User: An arginine sits on a helix of my target, the substrate-binding subunit of an HI0074 family nucleotidyltransferase from Bacillaceae. What suits a nanobody aimed at the site around it?

Target sequence: MNDIIRDAAIQRFEFTFEASWKAAKQYLFDIEGLDIGSPKGVIRSSREVGLLSDDETILALKMVDHRNLTVYTYNEELSIEIFQQLTNYLDLIGKWLKQIKERC

Starting nanobody: QVQLVESGGGLVQAGGSLRLSCAASGSISSDDSMGWYRQAPGKQRELVAAIIVGDTIIYADSVKGRFTLSRDNAKNTVYLQMNSLKPEDTAVYYCNVNGDKNYWGQGTQVTVSS

Backbone model:
């Protein structure tokens, strides 16, 4: 029962992550003139232009590593770790998107 | 730019051991993840073991307890110690560095005979 709820929450996170980094990619292209093609690149450029703090950038890079690993395996230990971080990742995404909206 | 040089593959009998190494050169950040993936014929590439941001090591369930990933930061090299090898471990093993770009080695063949 908890496994089903956890897997569903992680699937929602995966969708939210994809939409969010692509929104940041579009912002960097349209507003900052930066053409960045990877999630880690978008996150590091977001730090450089002030959308993320240093600490937020580290958490965002870890978020990308977690998301990338789910592409190559289903792993219960990884799923538990992601679920434990889920609130932190979603809060981070919220702050990131708010900065984009405010055109920092 | 990152270049990867893999070594240590080969033919081994079931129950045997191999040690893979991957030396990375070029611009490597401490935030970059490094690891090993494998692809058997007709199958998709899958995770074997990776070190991610924060020095956490993730293992595929099928290799836990048998394989050990380690890193020598001074040499930008990762090692995969593979013990108790099984025929199902037969695959091409690829080193990966994931930083600003996703870098892959050319692959090294591991063949485990029964």
């Amino acid at each position: 029962m908890n496994d089903i709820i956890r897997d569903a929450a992680i699937q929602r996170f995966e969708f939210t992550f994809e939409a969010s980094w692509k929104a940041a990619k579009q912002y960097l292209f349209d507003i900052e003139g930066l053409d960045i093609g990877s999630p880690k690149g978008v996150i590091r450029s977001s730090r450089e232009v002030g959308l993320l703090s240093d600490d937020e950038t580290i958490l965002a890079l870890k978020m990308v590593d977690h998301r990338n690993l789910t592409v190559y395996t289903y792993n219960e230990e990884l799923s538990i770790e992601i679920f434990q971080q889920l609130t932190n990742y979603l809060d981070l995404i919220g702050k990131w998107l708010k900065q984009i909206k405010e055109r920092c | 730019q990152v270049q990867l040089v893999e070594s240590g593959g080969g033919l081994v009998q079931a129950g045997g051991s191999l040690r893979l190494s991957c030396a990375a050169s070029g611009s490597i950040s401490s935030d970059d993840s490094m690891g090993w993936y494998r692809q058997a014929p007709g199958k998709q590439r899958e995770l074997v073991a990776a070190i991610i941001v924060g020095d956490t090591i993730i293992y595929a369930d099928s290799v836990k307890g048998r394989f050990t990933l380690s890193r020598d930061n001074a040499k930008n090299t990762v090692y995969l110690q593979m013990n108790s090898l099984k025929p199902e471990d037969t695959a091409v093993y690829y080193c990966n560095v994931n930083g600003d770009k996703n870098y892959w080695g050319q692959g090294t063949q591991v063949t485990v005979s029964s």

Advisor: That residue, target Arg44, forms salt bridges with binder Asp32 and Asp100. Binder CDR2 lies against target Leu61, Lys62, Asp65 and Leu69, and the framework meets target Tyr72 and Glu77. Numbering is sequential along each chain, not by an antibody scheme. All structures and binding changes here are computed, with no measurement to confirm them. Each trial modifies the best design so far, the parent.

User: Is the D31T variant, in CDR1, predicted to bind more strongly than the start?

Advisor: Yes, stronger, and it becomes the parent. Binder Asp31 only rests on target Leu61. Threonine keeps that contact, hydrogen-bonds to target Arg44 and reaches target Lys40 through its backbone. Shedding a charge beside a leucine may help the loop settle.

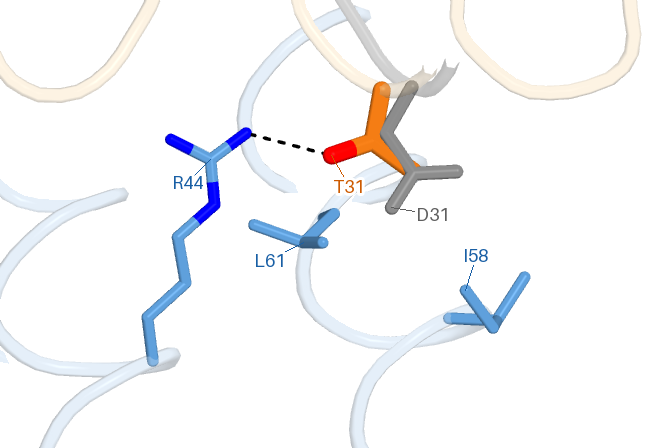
D31T near target Arg44, Ile58 and Leu61, with the old side chain gray, the new one orange and target residues blue. The close-ups each come from a single predicted structure, whose polar contacts are dashed; the text follows the consensus of the predictions, so the two can differ.

User: Does T31D+G99S, spanning CDR1 and CDR3, show enhanced predicted affinity?

Advisor: No, diminished, so the parent stays. Binder Asp31 gains a salt bridge to target Arg44 but loses threonine's contacts with target Lys40 and Leu61. Binder Ser99 bonds to the arginine through its backbone, while binder Asp100 loses its bridge. This trial alone cannot separate the edits.

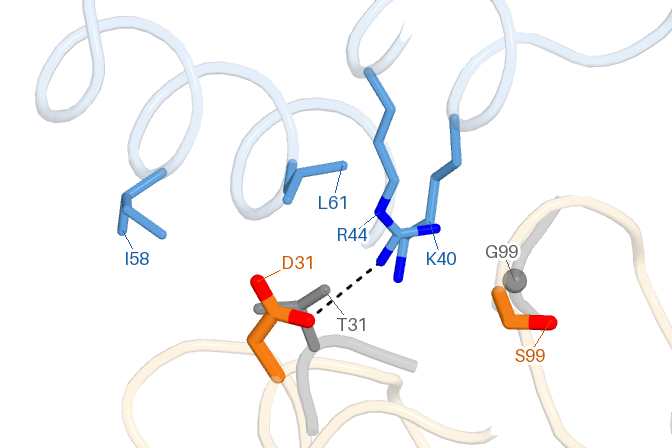
T31D+G99S with target Lys40, Arg44, Ile58 and Leu61.

User: Would swapping in Y59N, in CDR2, be expected to improve our hit?

Advisor: No, it is a lateral change, and we keep the parent. Either residue bonds to target Asn75 through its backbone, so the ring seems dispensable.

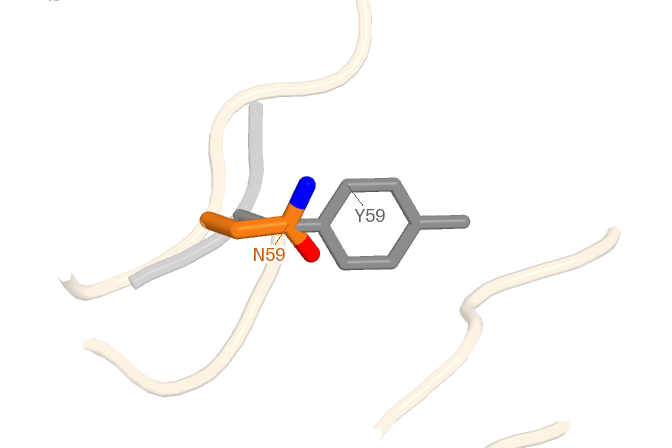
Y59N, with no target residue near enough to draw.

User: Is G99D a stronger binder in the predictions?

Advisor: No, weaker, and it is dropped. Binder Gly99 only grazes the target, and aspartate forms no salt bridge with target Lys40 or Arg44. Binder Leu47 leaves target Tyr72, but contacts appear elsewhere, so the contacts do not clearly explain the loss.

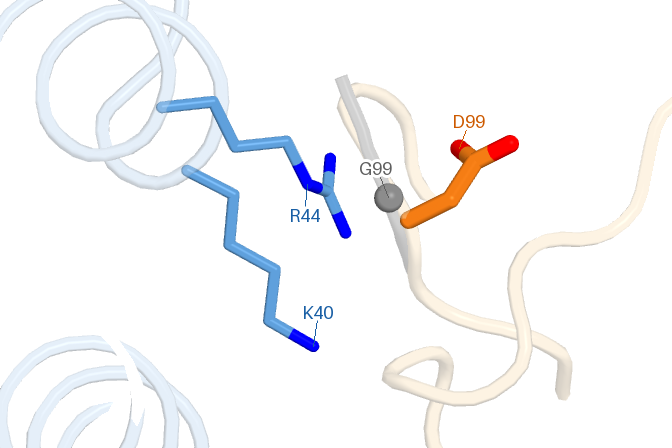
G99D beside target Lys40 and Arg44.

User: Does I52R, in CDR2, enhance the computed affinity?

Advisor: No, it is greatly diminished, so isoleucine stays. Binder Ile52 lies against target Asp65. Arginine could in principle pair with that acid, but no reliable complex emerges, perhaps because the space is too tight.

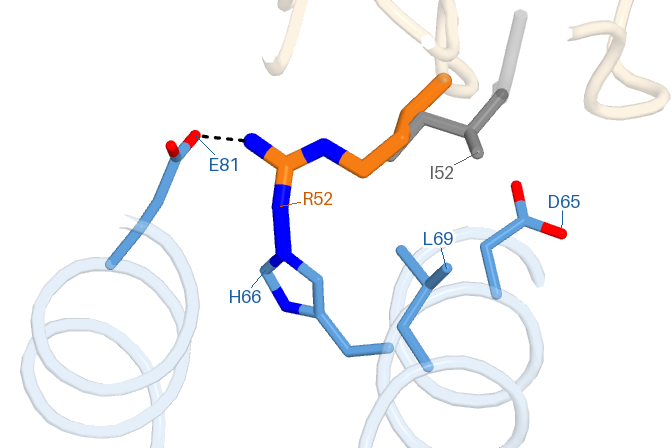
I52R among target Asp65, His66, Leu69 and Glu81.

User: Would V53D be a predicted improvement?

Advisor: No, a large setback, and it is discarded. Binder Val53 packs against target Leu61 and Lys62, with a backbone bond to target Asp65. Aspartate loses all of this, plausibly because its charge suits neither the leucine nor the neighboring acid.

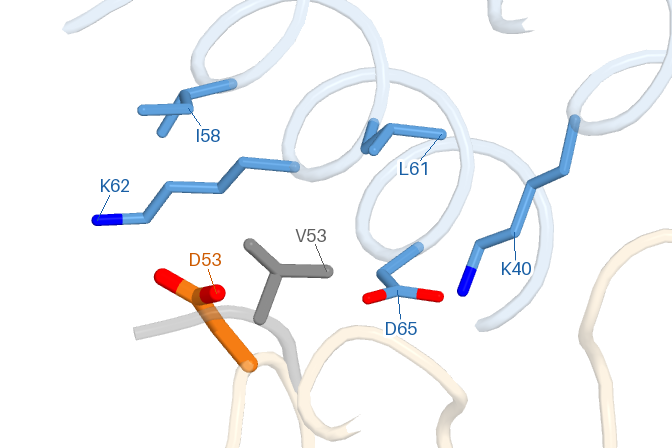
V53D with target Leu61, Lys62 and Asp65.

User: Is T31G modelled as stronger than the parent?

Advisor: No, equivalent, so threonine stays. Glycine gives up target Leu61 but bonds to target Lys40 and Arg44 through its backbone. Binder Ser29 also reaches the arginine, while binder Asp100 loses its bridge. Avoiding aspartate here may matter more than having threonine.

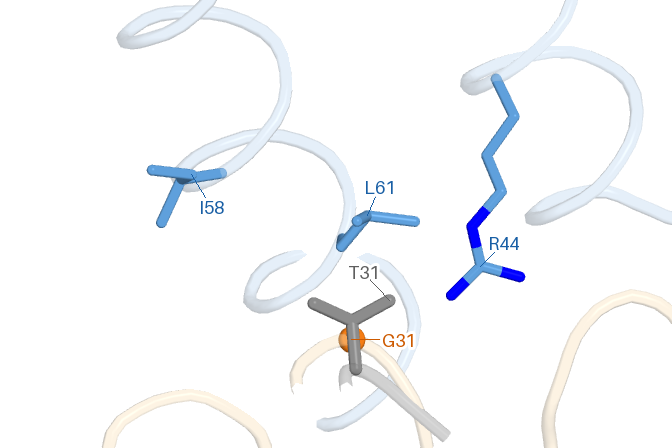
T31G near target Arg44, Ile58 and Leu61.

User: Does N98A, in CDR3, raise the expected affinity?

Advisor: No, it lowers it, and the parent stands. The backbone bond from binder position 98 to target Lys40 survives, so the contacts leave this unexplained. Alanine may simply fill too little space.

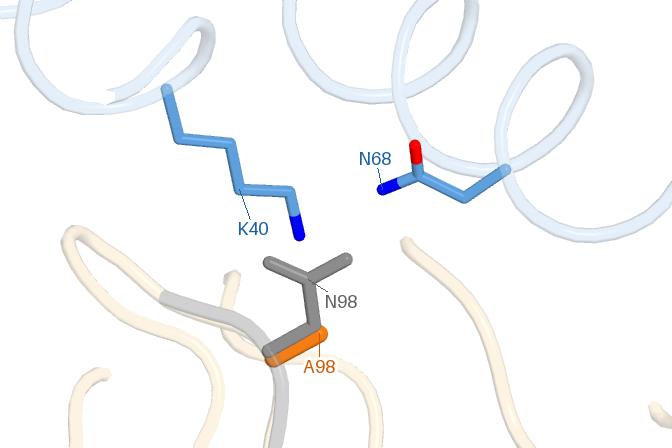
N98A beside target Lys40 and Asn68.

User: Would G99Y improve our hit in the predictions?

Advisor: No, a setback, so glycine remains. Tyrosine lies against target Arg44 and adds a backbone bond to it, but binder Thr31 loses its hold on target Lys40, Arg44 and Leu61. The ring appears to crowd out CDR1.

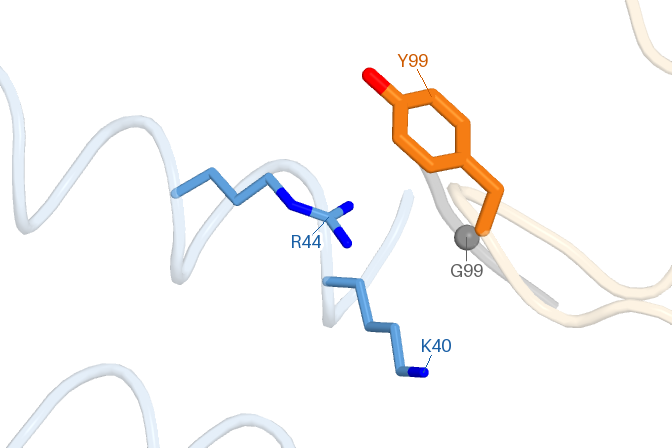
G99Y with target Lys40 and Arg44.

User: Is N98Y predicted to bind more tightly?

Advisor: No, about equally, and it is not adopted. Tyrosine keeps the backbone bond to target Lys40 and nestles against target Lys40, Val64 and Asn68. There is apparently room for bulk, without a reward.

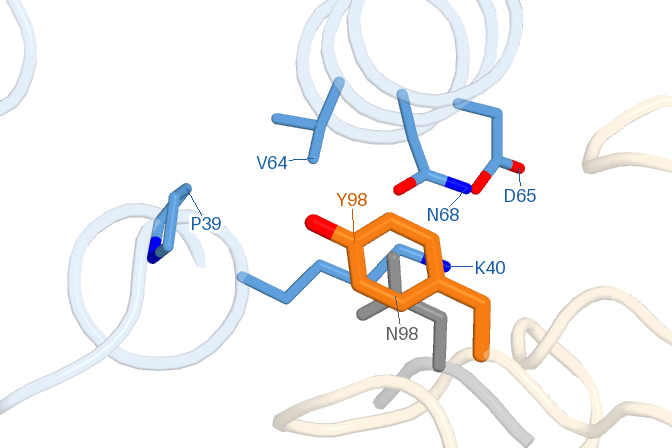
N98Y among target Lys40, Val64 and Asn68.

User: Does A50L, in CDR2, show enhanced computed affinity?

Advisor: No, comparable, so alanine stays. Leucine packs against target Leu69, which alanine only brushes. However, binder Ser33 loses its bond to target Asp65, and binder Leu47 loses its backbone bond to target Tyr72 and its contact with target Thr73. These changes may cancel.

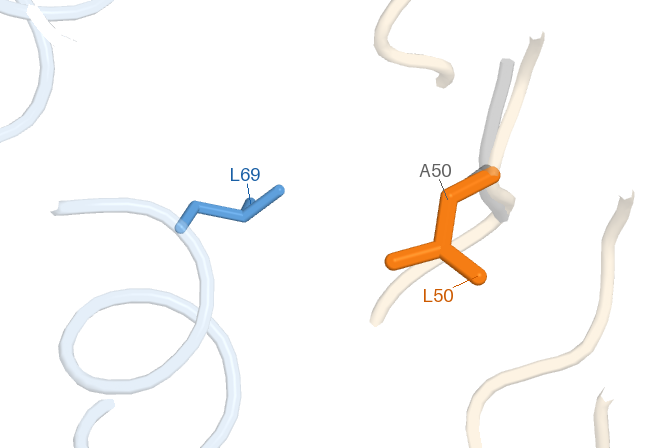
A50L facing target Leu69.

User: Would G99S alone be an expected improvement?

Advisor: No, a lateral move, leaving the parent unchanged. Serine adds a backbone bond to target Arg44, while binder Asp100 loses its salt bridge there. This points to T31D as the likely cost in the earlier pair.

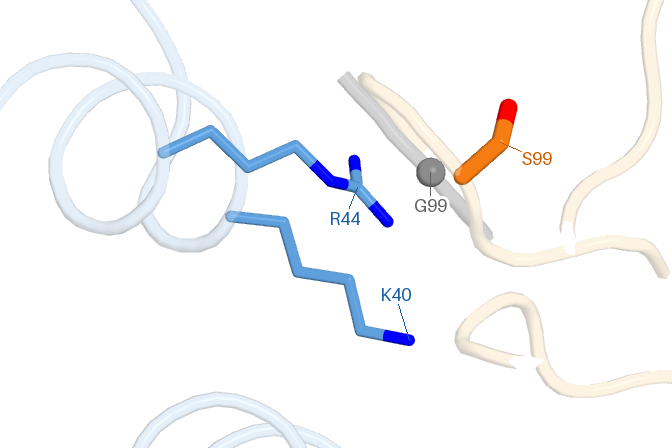
G99S next to target Lys40 and Arg44.

User: Is G54L, in CDR2, a stronger binder as modelled?

Advisor: Yes, stronger, and it joins D31T in the parent. Binder Gly54 has no lasting contact, whereas leucine meets target Ile58, a hydrophobic pairing that plausibly drives the gain. Binder Ile52 also reaches target Lys62, and binder Asp61 bonds to target Asn75 and Glu76, although binder Ser33 and Leu47 lose the same contacts as with A50L.

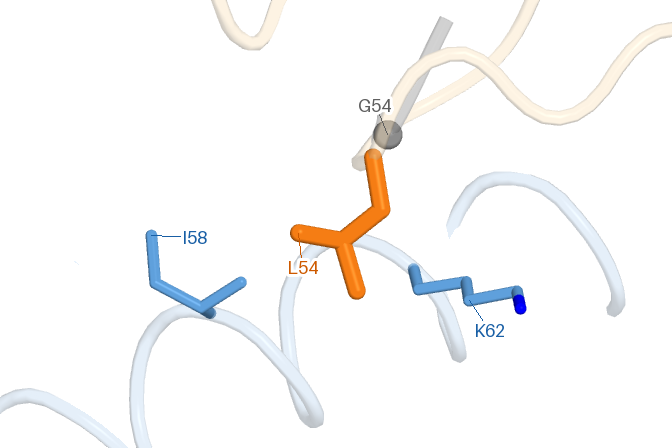
G54L with target Ile58 and Lys62.

User: Does I52F enhance predicted affinity over this parent?

Advisor: No, it is sharply diminished, and the edit is dropped. Binder Ile52 fits against target Lys62 and Asp65, while phenylalanine yields no dependable pose. With arginine faring similarly, size looks like the limit.

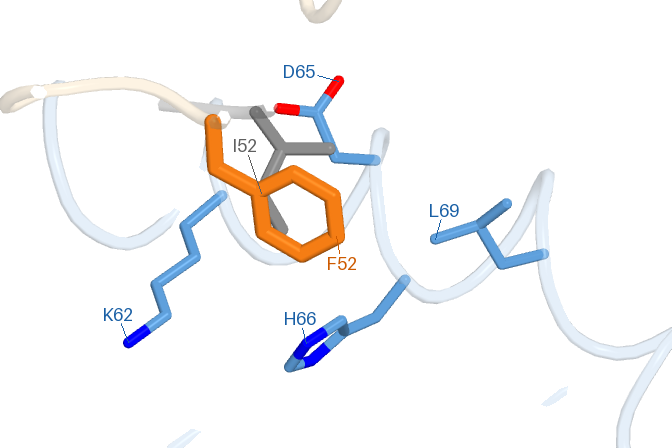
I52F among target Lys62, Asp65, His66 and Leu69.

User: Would swapping in V53T be expected to help?

Advisor: No, it is a lateral change, so valine stays. Similarly shaped threonine retains the contacts with target Leu61, Lys62 and Asp65 and adds a side-chain bond to that aspartate. This may merely repay the cost of burying a hydroxyl.

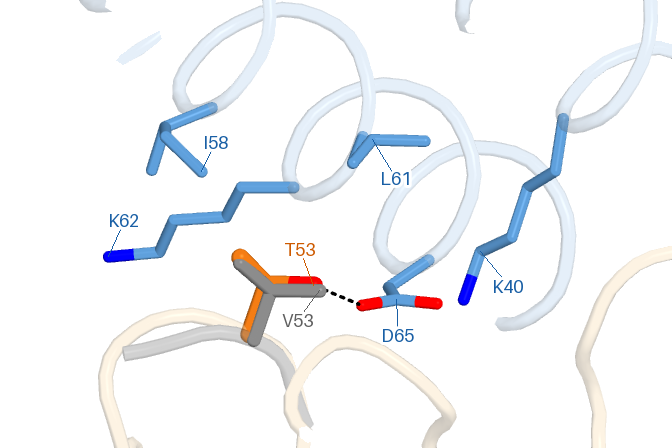
V53T near target Leu61, Lys62 and Asp65.

User: Is D32E+S33K, in CDR1, predicted to be stronger?

Advisor: No, far weaker, and neither edit is kept. In the parent, binder Asp32 pairs with target Arg44, and binder Ser33 skims target Lys40 and Asp65. With both lengthened, no trustworthy pose emerges, and either edit could be responsible.

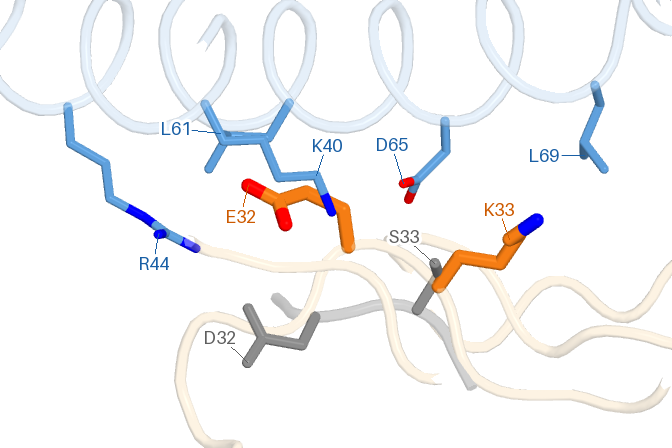
D32E+S33K laid onto the parent's pose, with target Lys40, Arg44 and Asp65.

User: Does S33N show enhanced affinity in the model?

Advisor: No, greatly diminished, so serine remains. Asparagine presses against target Asp65, which serine only skims. That hardly explains such a drop, though the gap may admit only a small residue.

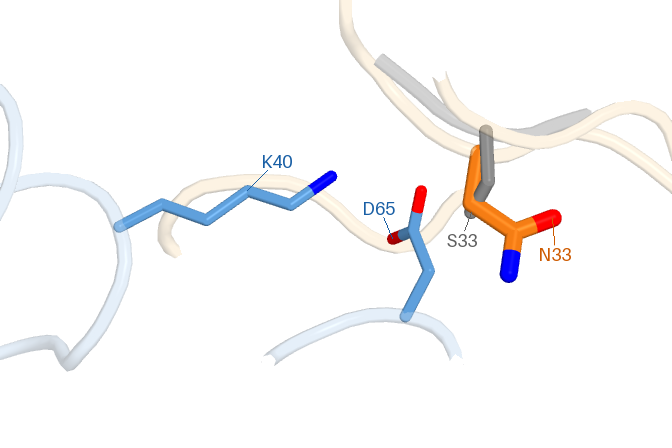
S33N beside target Lys40 and Asp65.

User: Would T56W, in CDR2, improve our hit by prediction?

Advisor: No, a major setback, and the parent holds. Tryptophan leans on target Lys62 and Glu81, which threonine scarcely reaches. Meanwhile, binder Asp61 loses its bond to target Asn75, and binder Asp100 its bond to target Gly41. A large ring between charged residues may shift the whole nanobody.

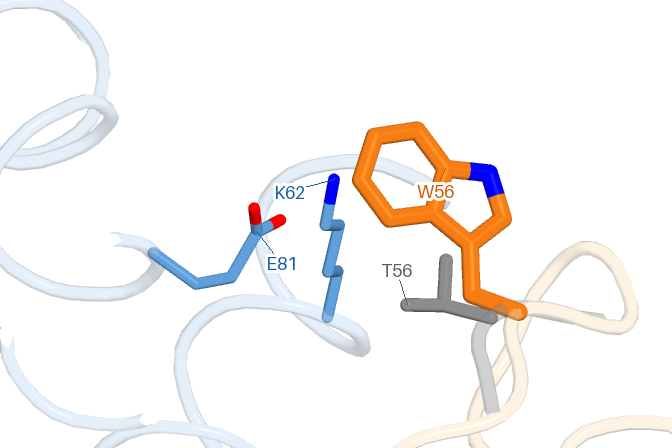
T56W with target Lys62 and Glu81.

User: Is V53P+I58V, in CDR2, a stronger binder as computed?

Advisor: Yes, stronger, and both edits are carried forward. Proline keeps the packing on target Leu61 and Lys62 but, lacking an amide hydrogen, loses the backbone bond to target Asp65. Binder Val58 touches target Leu78 as isoleucine does. Binder Ser33 regains target Asp65, binder Ile52 reaches target His66, and binder Leu54 reaches target Lys62, while binder Thr31, Asn98 and Asp100 shed bonds to target Lys40, Asn68 and Gly41, respectively. CDR2 may sit more snugly, but neither edit can be credited alone.

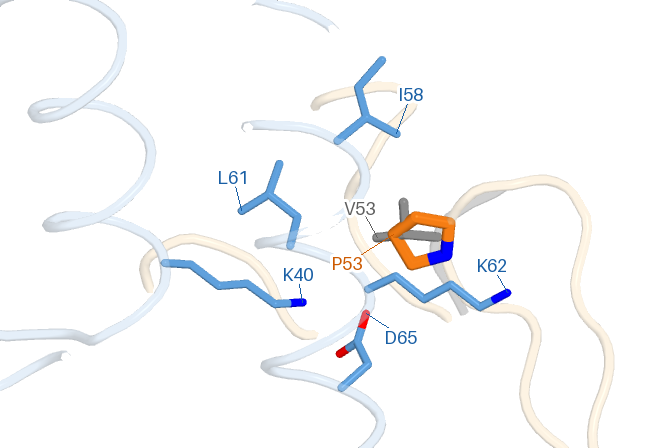
V53P among target Leu61, Lys62 and Asp65.

User: Which design is best overall?

Advisor: D31T+V53P+G54L+I58V, predicted to bind far better than the start, with a confidently modelled interface.

Final nanobody: QVQLVESGGGLVQAGGSLRLSCAASGSISSTDSMGWYRQAPGKQRELVAAIIPLDTIVYADSVKGRFTLSRDNAKNTVYLQMNSLKPEDTAVYYCNVNGDKNYWGQGTQVTVSS

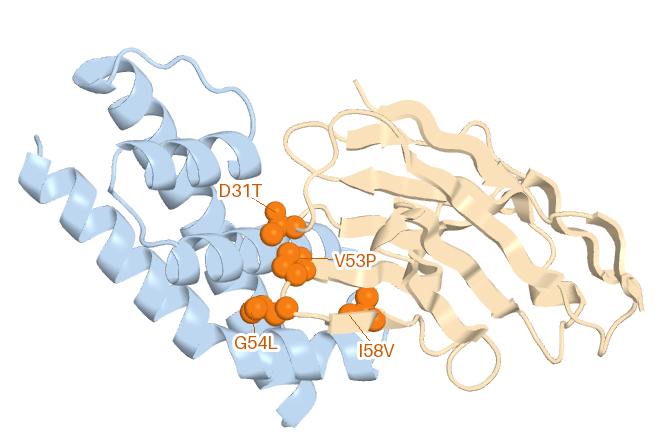
The final complex, with the target pale blue, the binder pale orange and the side chains changed from the start as orange spheres.

User: What does this target want from a binder?

Advisor: The predictions favor compact nonpolar CDR2 residues along target Ile58, Leu61, Lys62 and His66: isoleucine at binder position 52, proline or valine at 53, where threonine is also tolerated, and leucine at 54. Around target Arg44, they favor a small uncharged residue at binder position 31, and the best design keeps the salt bridges from binder Asp32 and Asp100. They also favor binder Ser33 facing target Asp65, asparagine or tyrosine at binder position 98 beside target Lys40, and glycine or serine at 99.

Binder Tyr37 and Leu47 cover target Tyr72, binder Val58 meets target Leu78, and binder Lys64 pairs with target Glu77, though no trial isolates their worth.

On the binder, the predictions argue against aspartate at 31, 53 or 99, larger side chains at 33, 52 or 56, alanine at 98 and tyrosine at 99, even where such edits add contacts.